# Fitting a nanobody to the helices of LSEI_1724

A helical surface that mixes greasy side chains with glutamines and charged residues poses an awkward problem: a binder must cover the hydrocarbon without stranding polar groups away from water. That was the problem on the UPF0342 protein LSEI_1724 of Lacticaseibacillus paracasei, the target of a 125-residue nanobody. All structures and binding effects described here were computed, and none was measured in a laboratory.

Target sequence: MANVYDTANQMAADIKTTQEFQDLKKAFDLLKLDTVAYGLFQQFQQKQYEMQQKSMQGQDFTDDEVKSLQELGDKMRGIQPIQNLMAKEQGLSQMMDELNKIISQPIIDVYQGK

Starting nanobody: EVQLVESGGGLVQPGGSLTLSCAASGFNFGIKAMAWYRQAPGKKRELVAGIASFGLTAYMDSVKGRFTISRDNAKNSVYLQMNSLRAEDTAVYYCATPRRVSPGFFGWGRSNYLWGQGTLVTVSS

The predicted pose of the binder on its target:
């Protein structure tokens, strides 16, 4: 009898062998080597988290917060390691969507009388 | 409550131009990545262009240099300017946004997105 969690752990290991994952990992590693670009990426992650937390609490953003986000985007524009990472994220996103469809289909089938 | 409404689709000749608009409501537009997807008859829905909350953009290879995604946070709108249109650009175009924050720039996978109803673009002579 298959243990679904063992299967899920095996799928996670298999994901690491895919071209999509390898491409994302290489792009991220190259980003980390560019300390200016990596610093900007880390600022983006922090800003995104902070603004999401404020939004979940029903708070409005100040003009300064909006301006800061725009300025960060301007600084990141044209930075090749960041652009490359963004492109590889697209491939990963496609793969994850397909996996989610496979995992979900048996449940969808129950509600469709199959 | 949460809505994405596309507009601006239509019939254009090859080489022509068209601007798609997507009006968003019911969520905090300013922190959300936005994307345009398209689906031609009999084909899988594919990502055309994405724009992060701070304005950084990415494009699929076949539209680079021809299409431009932009956003206007004051109007809660995202746009797709399509130039040098080709017959293969014929599709229903969808505006989309991630349901929740995830690592990265654009979110992971279409199953986690909120979608508009789509607007048809036909490129034909």
């Amino acid at each position: 009898m298959a243990n679904v969690y063992d299967t899920a752990n095996q799928m996670a290991a298999d994901i690491k062998t895919t071209q999509e994952f390898q491409d994302l990992k290489k792009a991220f590693d190259l980003l980390k080597l560019d300390t200016v670009a990596y610093g900007l990426f880390q600022q983006f992650q922090q800003k995104q988290y902070e603004m999401q937390q404020k939004s979940m609490q029903g708070q409005d953003f100040t003009d300064d917060e909006v301006k800061s986000l725009q300025e960060l985007g301007d600084k990141m524009r044209g930075i090749q390691p960041i652009q490359n990472l963004m492109a590889k994220e697209q491939g990963l996103s496609q793969m994850m969507d397909e996996l989610n469809k496979i995992i979900s289909q048996p449940i969808i089938d129950v509600y469709q009388g199959k | 409550e949460v809505q994405l409404v596309e507009s601006g689709g239509g019939l254009v000749q090859p080489g022509g131009s068209l601007t798609l608009s997507c009006a968003a409501s019911g969520f905090n537009f300013g922190i959300k990545a936005m994307a345009w997807y398209r689906q031609a008859p009999g084909k899988k829905r594919e990502l055309v262009a994405g724009i992060a909350s701070f304005g950084l953009t990415a494009y699929m290879d076949s539209v680079k240099g021809r299409f431009t995604i932009s956003r206007d946070n004051a109007k809660n709108s995202v746009y797709l300017q399509m130039n040098s249109l080709r017959a293969e650009d014929t599709a229903v175009y969808y505006c989309a946004t991630p349901r929740r924050v995830s690592p990265g720039f654009f979110g992971w996978g279409r199953s986690n997105y909120l979608w508009g109803q789509g607007t048809l673009v036909t490129v034909s002579s």

Numbering runs sequentially along each chain and follows no antibody scheme. Every swap was made in the binder, on the running best. At first that was the starting design, which had no reliable predicted placement on the target.

## P103R+F105E

Variant P103R+F105E had lower predicted affinity than the running best and was dropped. It put charges into CDR3 in place of a rigid proline and an aromatic ring, but with neither design placed reliably, no contact could explain the loss.

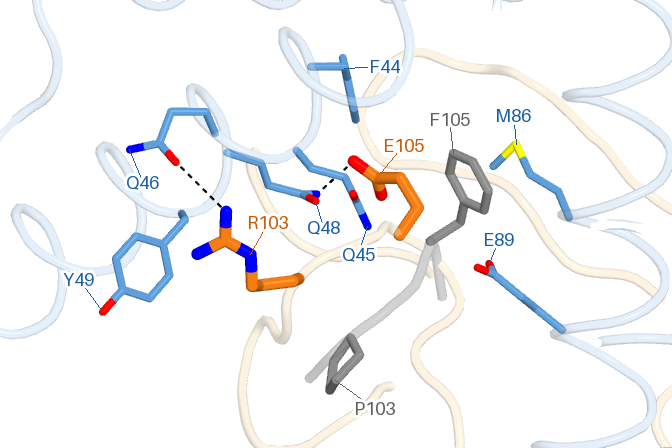
P103R+F105E near target F44, Q45, M86 and E89, with old side chains gray, new ones orange and target residues blue. Dashes in these pictures mark polar contacts in a single prediction; only those that persist from model to model count as bonds in the text.

## F106Y+G107R

The binder bearing F106Y+G107R was predicted to engage the target less tightly and was set aside. CDR3 gained a ring hydroxyl and traded a flexible glycine for a long, positive side chain. The binding mode remained unresolved, as did the cause.

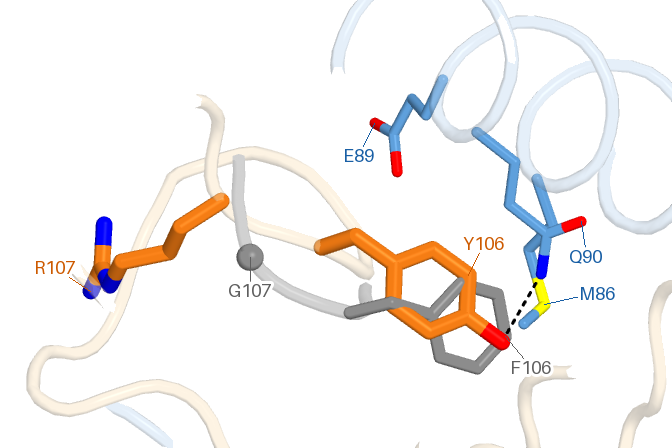
F106Y+G107R beside target M86, E89 and Q90.

## N28T+I31V

With N28T+I31V in place, the binder was expected to bind about as before, so the starting design stayed. These mild CDR1 swaps kept one position polar and the other aliphatic, and still gave no dependable complex.

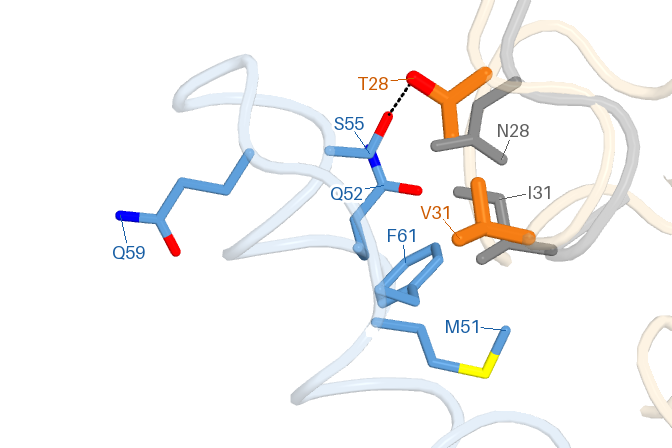
N28T+I31V with target M51, Q52, S55 and F61.

## F105L+G109Q

The predicted effect of F105L+G109Q was stronger binding, and this CDR3 pair became the running best. A credible complex now emerged. Binder L105 nestled among target F41, I82, L85 and M86, a hydrophobic cluster well suited to leucine, and made a backbone hydrogen bond to target E89. Binder Q109 found no lasting partner. Although leucine made the visible contacts, the swaps came together, and glutamine may have helped shape the loop.

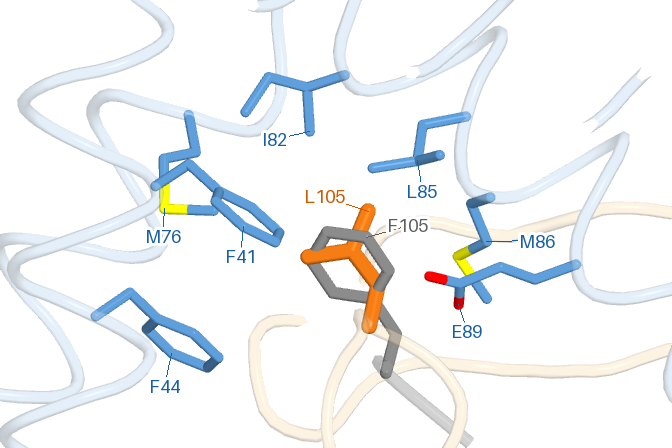
F105L among target F41, I82, L85, M86 and E89.

## N28T+R100K

Variant N28T+R100K had predicted affinity similar to the running best and was not kept. In CDR1, threonine still lay against target F61 but lacked the asparagine's hydrogen bond to target S55. In CDR3, lysine leaned on target Q52, whereas arginine had met target M56. Elsewhere, binder Y37 gained a hydrogen bond to target D97 while binder F106 left target Q90, so gains and losses may have cancelled.

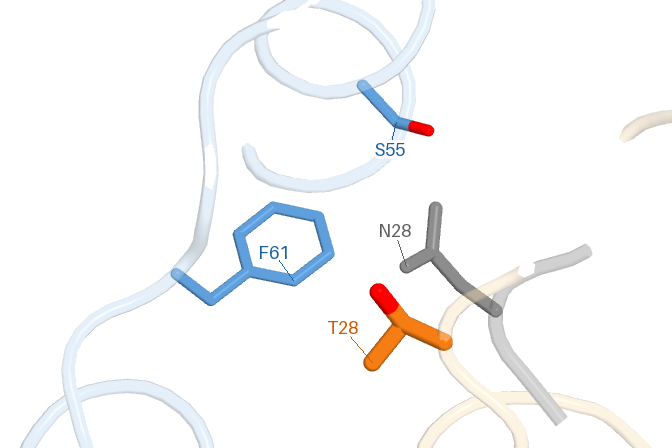
N28T next to target S55 and F61.

## I51V+S53T

The binder bearing I51V+S53T was predicted to hold the target far less tightly and was discarded. In CDR2, I51 had only grazed target M86, and S53 had grazed target F44 and Q48, yet the variant could no longer be placed reliably. Such light contacts did not explain so large a loss. Perhaps these residues supported the shape of the loop.

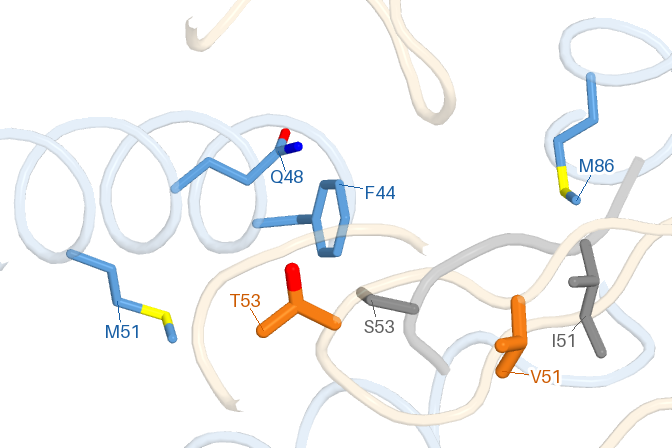
I51V+S53T near target F44, Q48, M51 and M86.

## V101H+S102L

Once V101H+S102L was introduced, the modelled binder bound more loosely, and the running best stood. In CDR3, valine had rested on target Q48 and Q52, and histidine made hydrogen bonds to both. The new leucine found no steady partner where serine had brushed target Q45. Binder L105 also lost target L85, and binder W108 lost target L92, suggesting that the added polar contacts did not repay the lost hydrophobic packing.

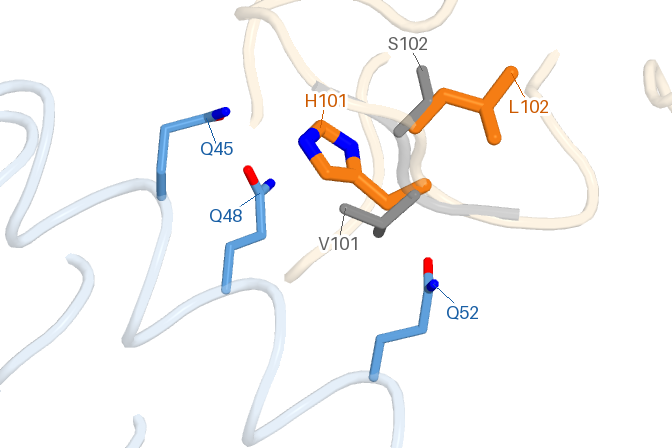
V101H+S102L with target Q45, Q48 and Q52.

## L56I+L105S

The computed effect of L56I+L105S was much weaker binding, and the pair was rejected. Binder L56 in CDR2 had lain against target R77, I82, Q83 and M86, adjoining the cluster occupied by binder L105. After the swaps, no trustworthy placement remained. A small, polar serine would plausibly leave that cluster uncovered, though isoleucine's different branching could also have contributed.

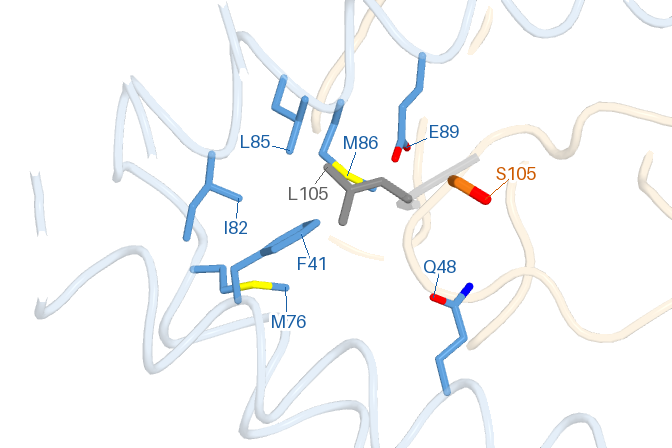
L105S among target F41, I82, L85 and M86.

## F54V+W108F

For F54V+W108F, predicted affinity was about level with the running best, which was retained. In CDR2, F54 had touched target F44, G73, M76 and R77. Valine kept the first two and reached target L69, but lost the backbone hydrogen bond to target R77. In CDR3, phenylalanine covered target L92 and S93 as tryptophan had. Both positions seemed to tolerate a smaller hydrophobic group, at least together.

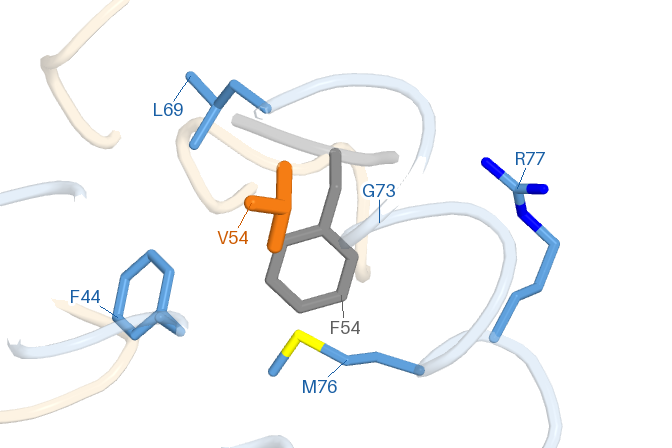
F54V with target F44, L69, G73, M76 and R77.

## G107A

The binder bearing G107A was expected to engage the target less tightly and was not carried forward. This CDR3 glycine had no persistent target contact, yet adding a methyl group left the binding mode uncertain. The contacts offered no explanation, though alanine may have altered the loop's preferred shape.

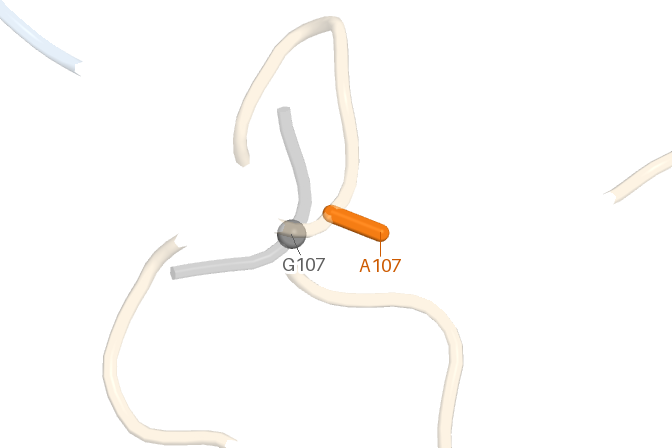
G107A, with no target residue near enough to be drawn.

## F29I+R110G

With F29I+R110G in place, the binder was predicted to bind more tightly, and it became the running best. Position 29 in CDR1 made no stable target contact before or after. In CDR3, an arginine without a steady partner became a glycine that just brushed target M96. Nearby, binder I31 gained packing against target Q52 and binder S111 against target N100, although binder N28 lost its hydrogen bond to target S55. The benefit was probably indirect and could not be assigned to either swap.

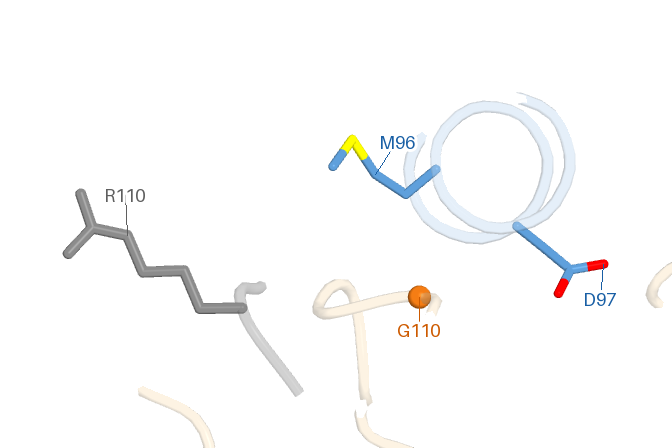
R110G near target M96 and D97, with the old binder laid onto the new pose.

## L105F+F106W

The expected effect of L105F+F106W was far weaker binding, and it was discarded. In CDR3, phenylalanine kept leucine's partners and added packing against target F44 and E89. Binder F106 had covered target M86, E89, Q90 and S93; tryptophan lost the last of these but hydrogen-bonded to the backbone of target M86. Farther away, binder I31 and L47 lost backbone hydrogen bonds to target Q48 and Q94, respectively. The larger rings may have gained local contact at the expense of the overall fit.

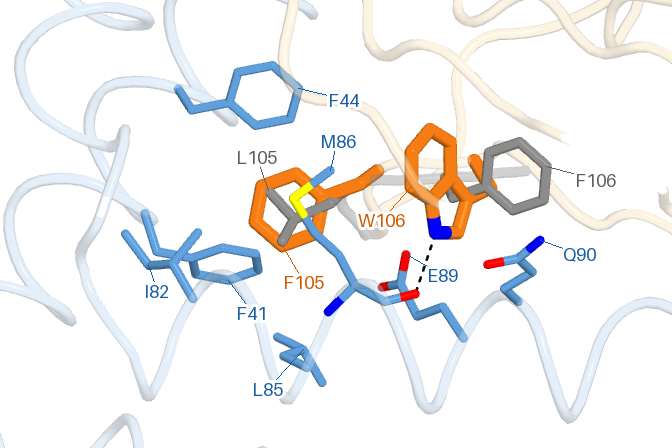
L105F+F106W against target F41, F44, M86, E89 and Q90.

## G107S+W108N

Variant G107S+W108N showed similar computed affinity, leaving the running best unchanged. Unlike glycine, serine touched target E89 and made a backbone hydrogen bond to it. Asparagine exchanged tryptophan's packing on target L92 for a hydrogen bond to target S93. Polar contacts apparently compensated in this part of CDR3, and glycine was not indispensable at binder position 107.

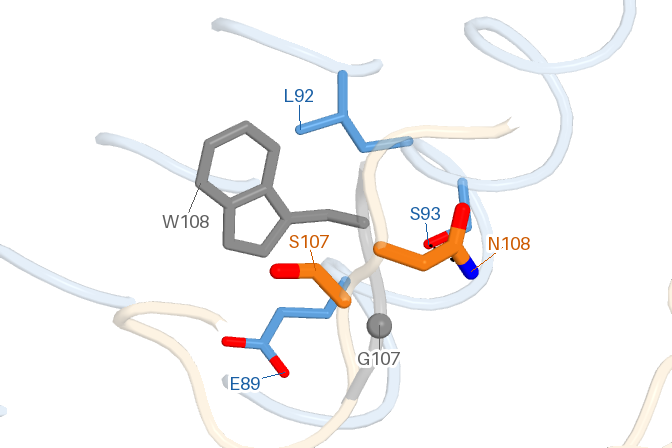
G107S+W108N beside target E89, L92 and S93.

## V101I+F106S

The binder bearing V101I+F106S engaged the target less tightly in the prediction and was dropped. Isoleucine kept valine's contacts with target Q48 and Q52. Farther along CDR3, serine added a hydrogen bond to target E89 but gave up the ring's packing on target E89, Q90 and S93. Losing that broad cover was a plausible cause, although the swap was not tested alone.

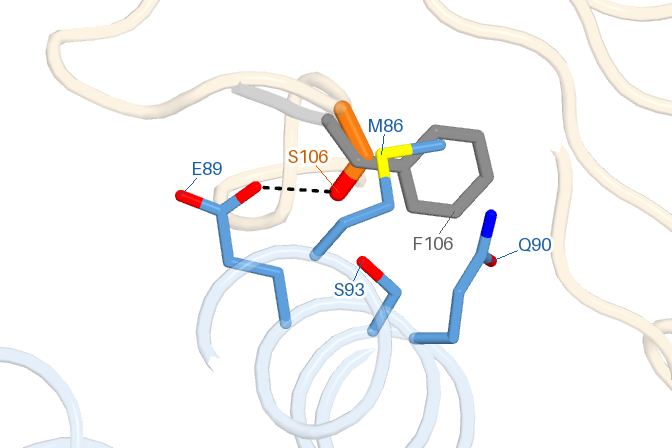
F106S with target M86, E89, Q90 and S93.

## L105F+S111D

Once L105F+S111D was made, predicted binding loosened, and neither CDR3 swap was kept. Phenylalanine again reached target F44. Aspartate lost serine's hydrogen bond to target N100, bonded to the binder's own S104, and brought a negative charge close to target D97. The whole binder shifted, its F54 moving off target F44 onto target V66, L69 and Q70. Charge repulsion, the bulkier ring or both could have been responsible.

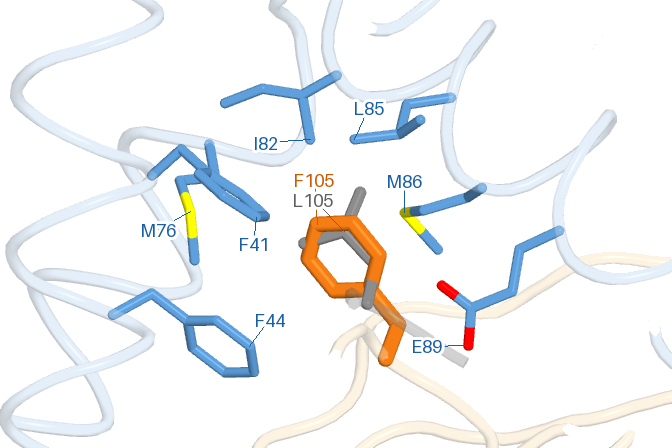
L105F among target F41, F44, I82, L85 and M86.

## K32Y+P103Y

The modelled effect of K32Y+P103Y was weaker binding, so the running best stood. Like the residues they replaced, the CDR1 tyrosine only skimmed target Q52 and the CDR3 tyrosine only skimmed target Q45. Hydrogen bonds appeared elsewhere, but binder V101 lost packing on target Q52 and binder S111 on target N100. These mixed changes gave no clear explanation.

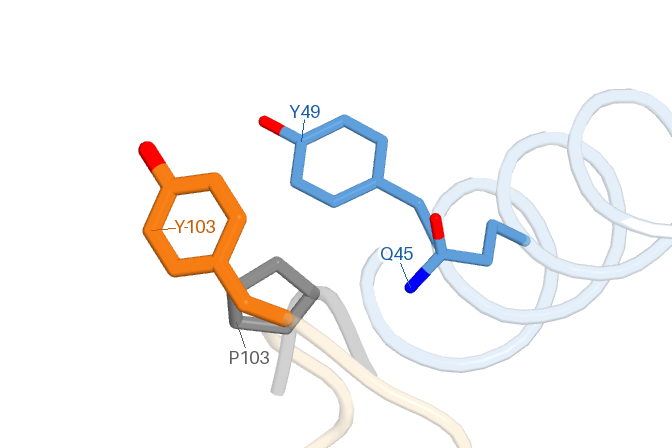
P103Y near target Q45 and Y49.

## G30L

Variant G30L had higher predicted affinity and became the running best. This CDR1 glycine had scarcely reached target L69, whereas leucine settled against target F61, in a loop, and target V66, on a helix. Binder A58 also regained contact with target Q90. As a lone swap, G30L earned the credit, most plausibly by covering hydrophobic surface that glycine could not reach.

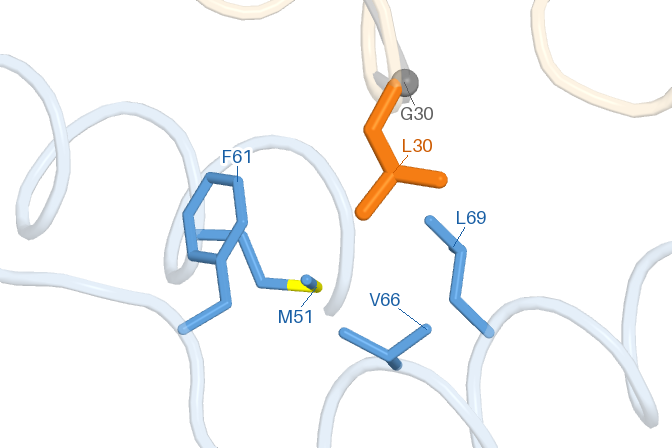
G30L with target M51, F61, V66 and L69.

## F29I+G30L+F105L+G109Q+R110G

The best design overall carried these five swaps and was predicted to bind far better than the start, although confidence in its modelled interface was only moderate.

Final sequence: EVQLVESGGGLVQPGGSLTLSCAASGFNILIKAMAWYRQAPGKKRELVAGIASFGLTAYMDSVKGRFTISRDNAKNSVYLQMNSLRAEDTAVYYCATPRRVSPGLFGWQGSNYLWGQGTLVTVSS

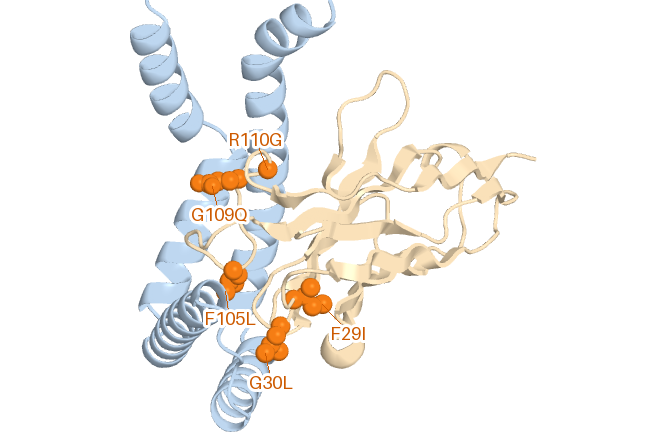
The whole final complex, with the target pale blue, the binder pale orange and side chains that differ from the start as orange spheres.

## What this target wants from a binder

The predictions favored hydrophobic side chains of suitable size across all three loops. In CDR3, that meant leucine at 105 against target F41, I82, L85 and M86, and phenylalanine at 106 across target M86, E89 and Q90, both making backbone hydrogen bonds to target E89. In CDR2, binder F54 and L56 extended the cover over target F44, M76, I82 and M86. In CDR1, leucine at 30 joined binder I31 around target F61.

Polar contacts completed the modelled interface, with binder S111 hydrogen-bonded to target N100 and the binder's framework R45 forming a salt bridge with target D97. There appeared to be some latitude at binder positions 28, 54, 100 and 108.

The predictions disfavored alanine at binder position 107, as well as paired swaps that put serine or phenylalanine at 105, serine or tryptophan at 106, or a negative charge beside target D97. They also argued for caution at binder positions 51 and 53, where a conservative pair of swaps was very costly despite little direct contact with the target.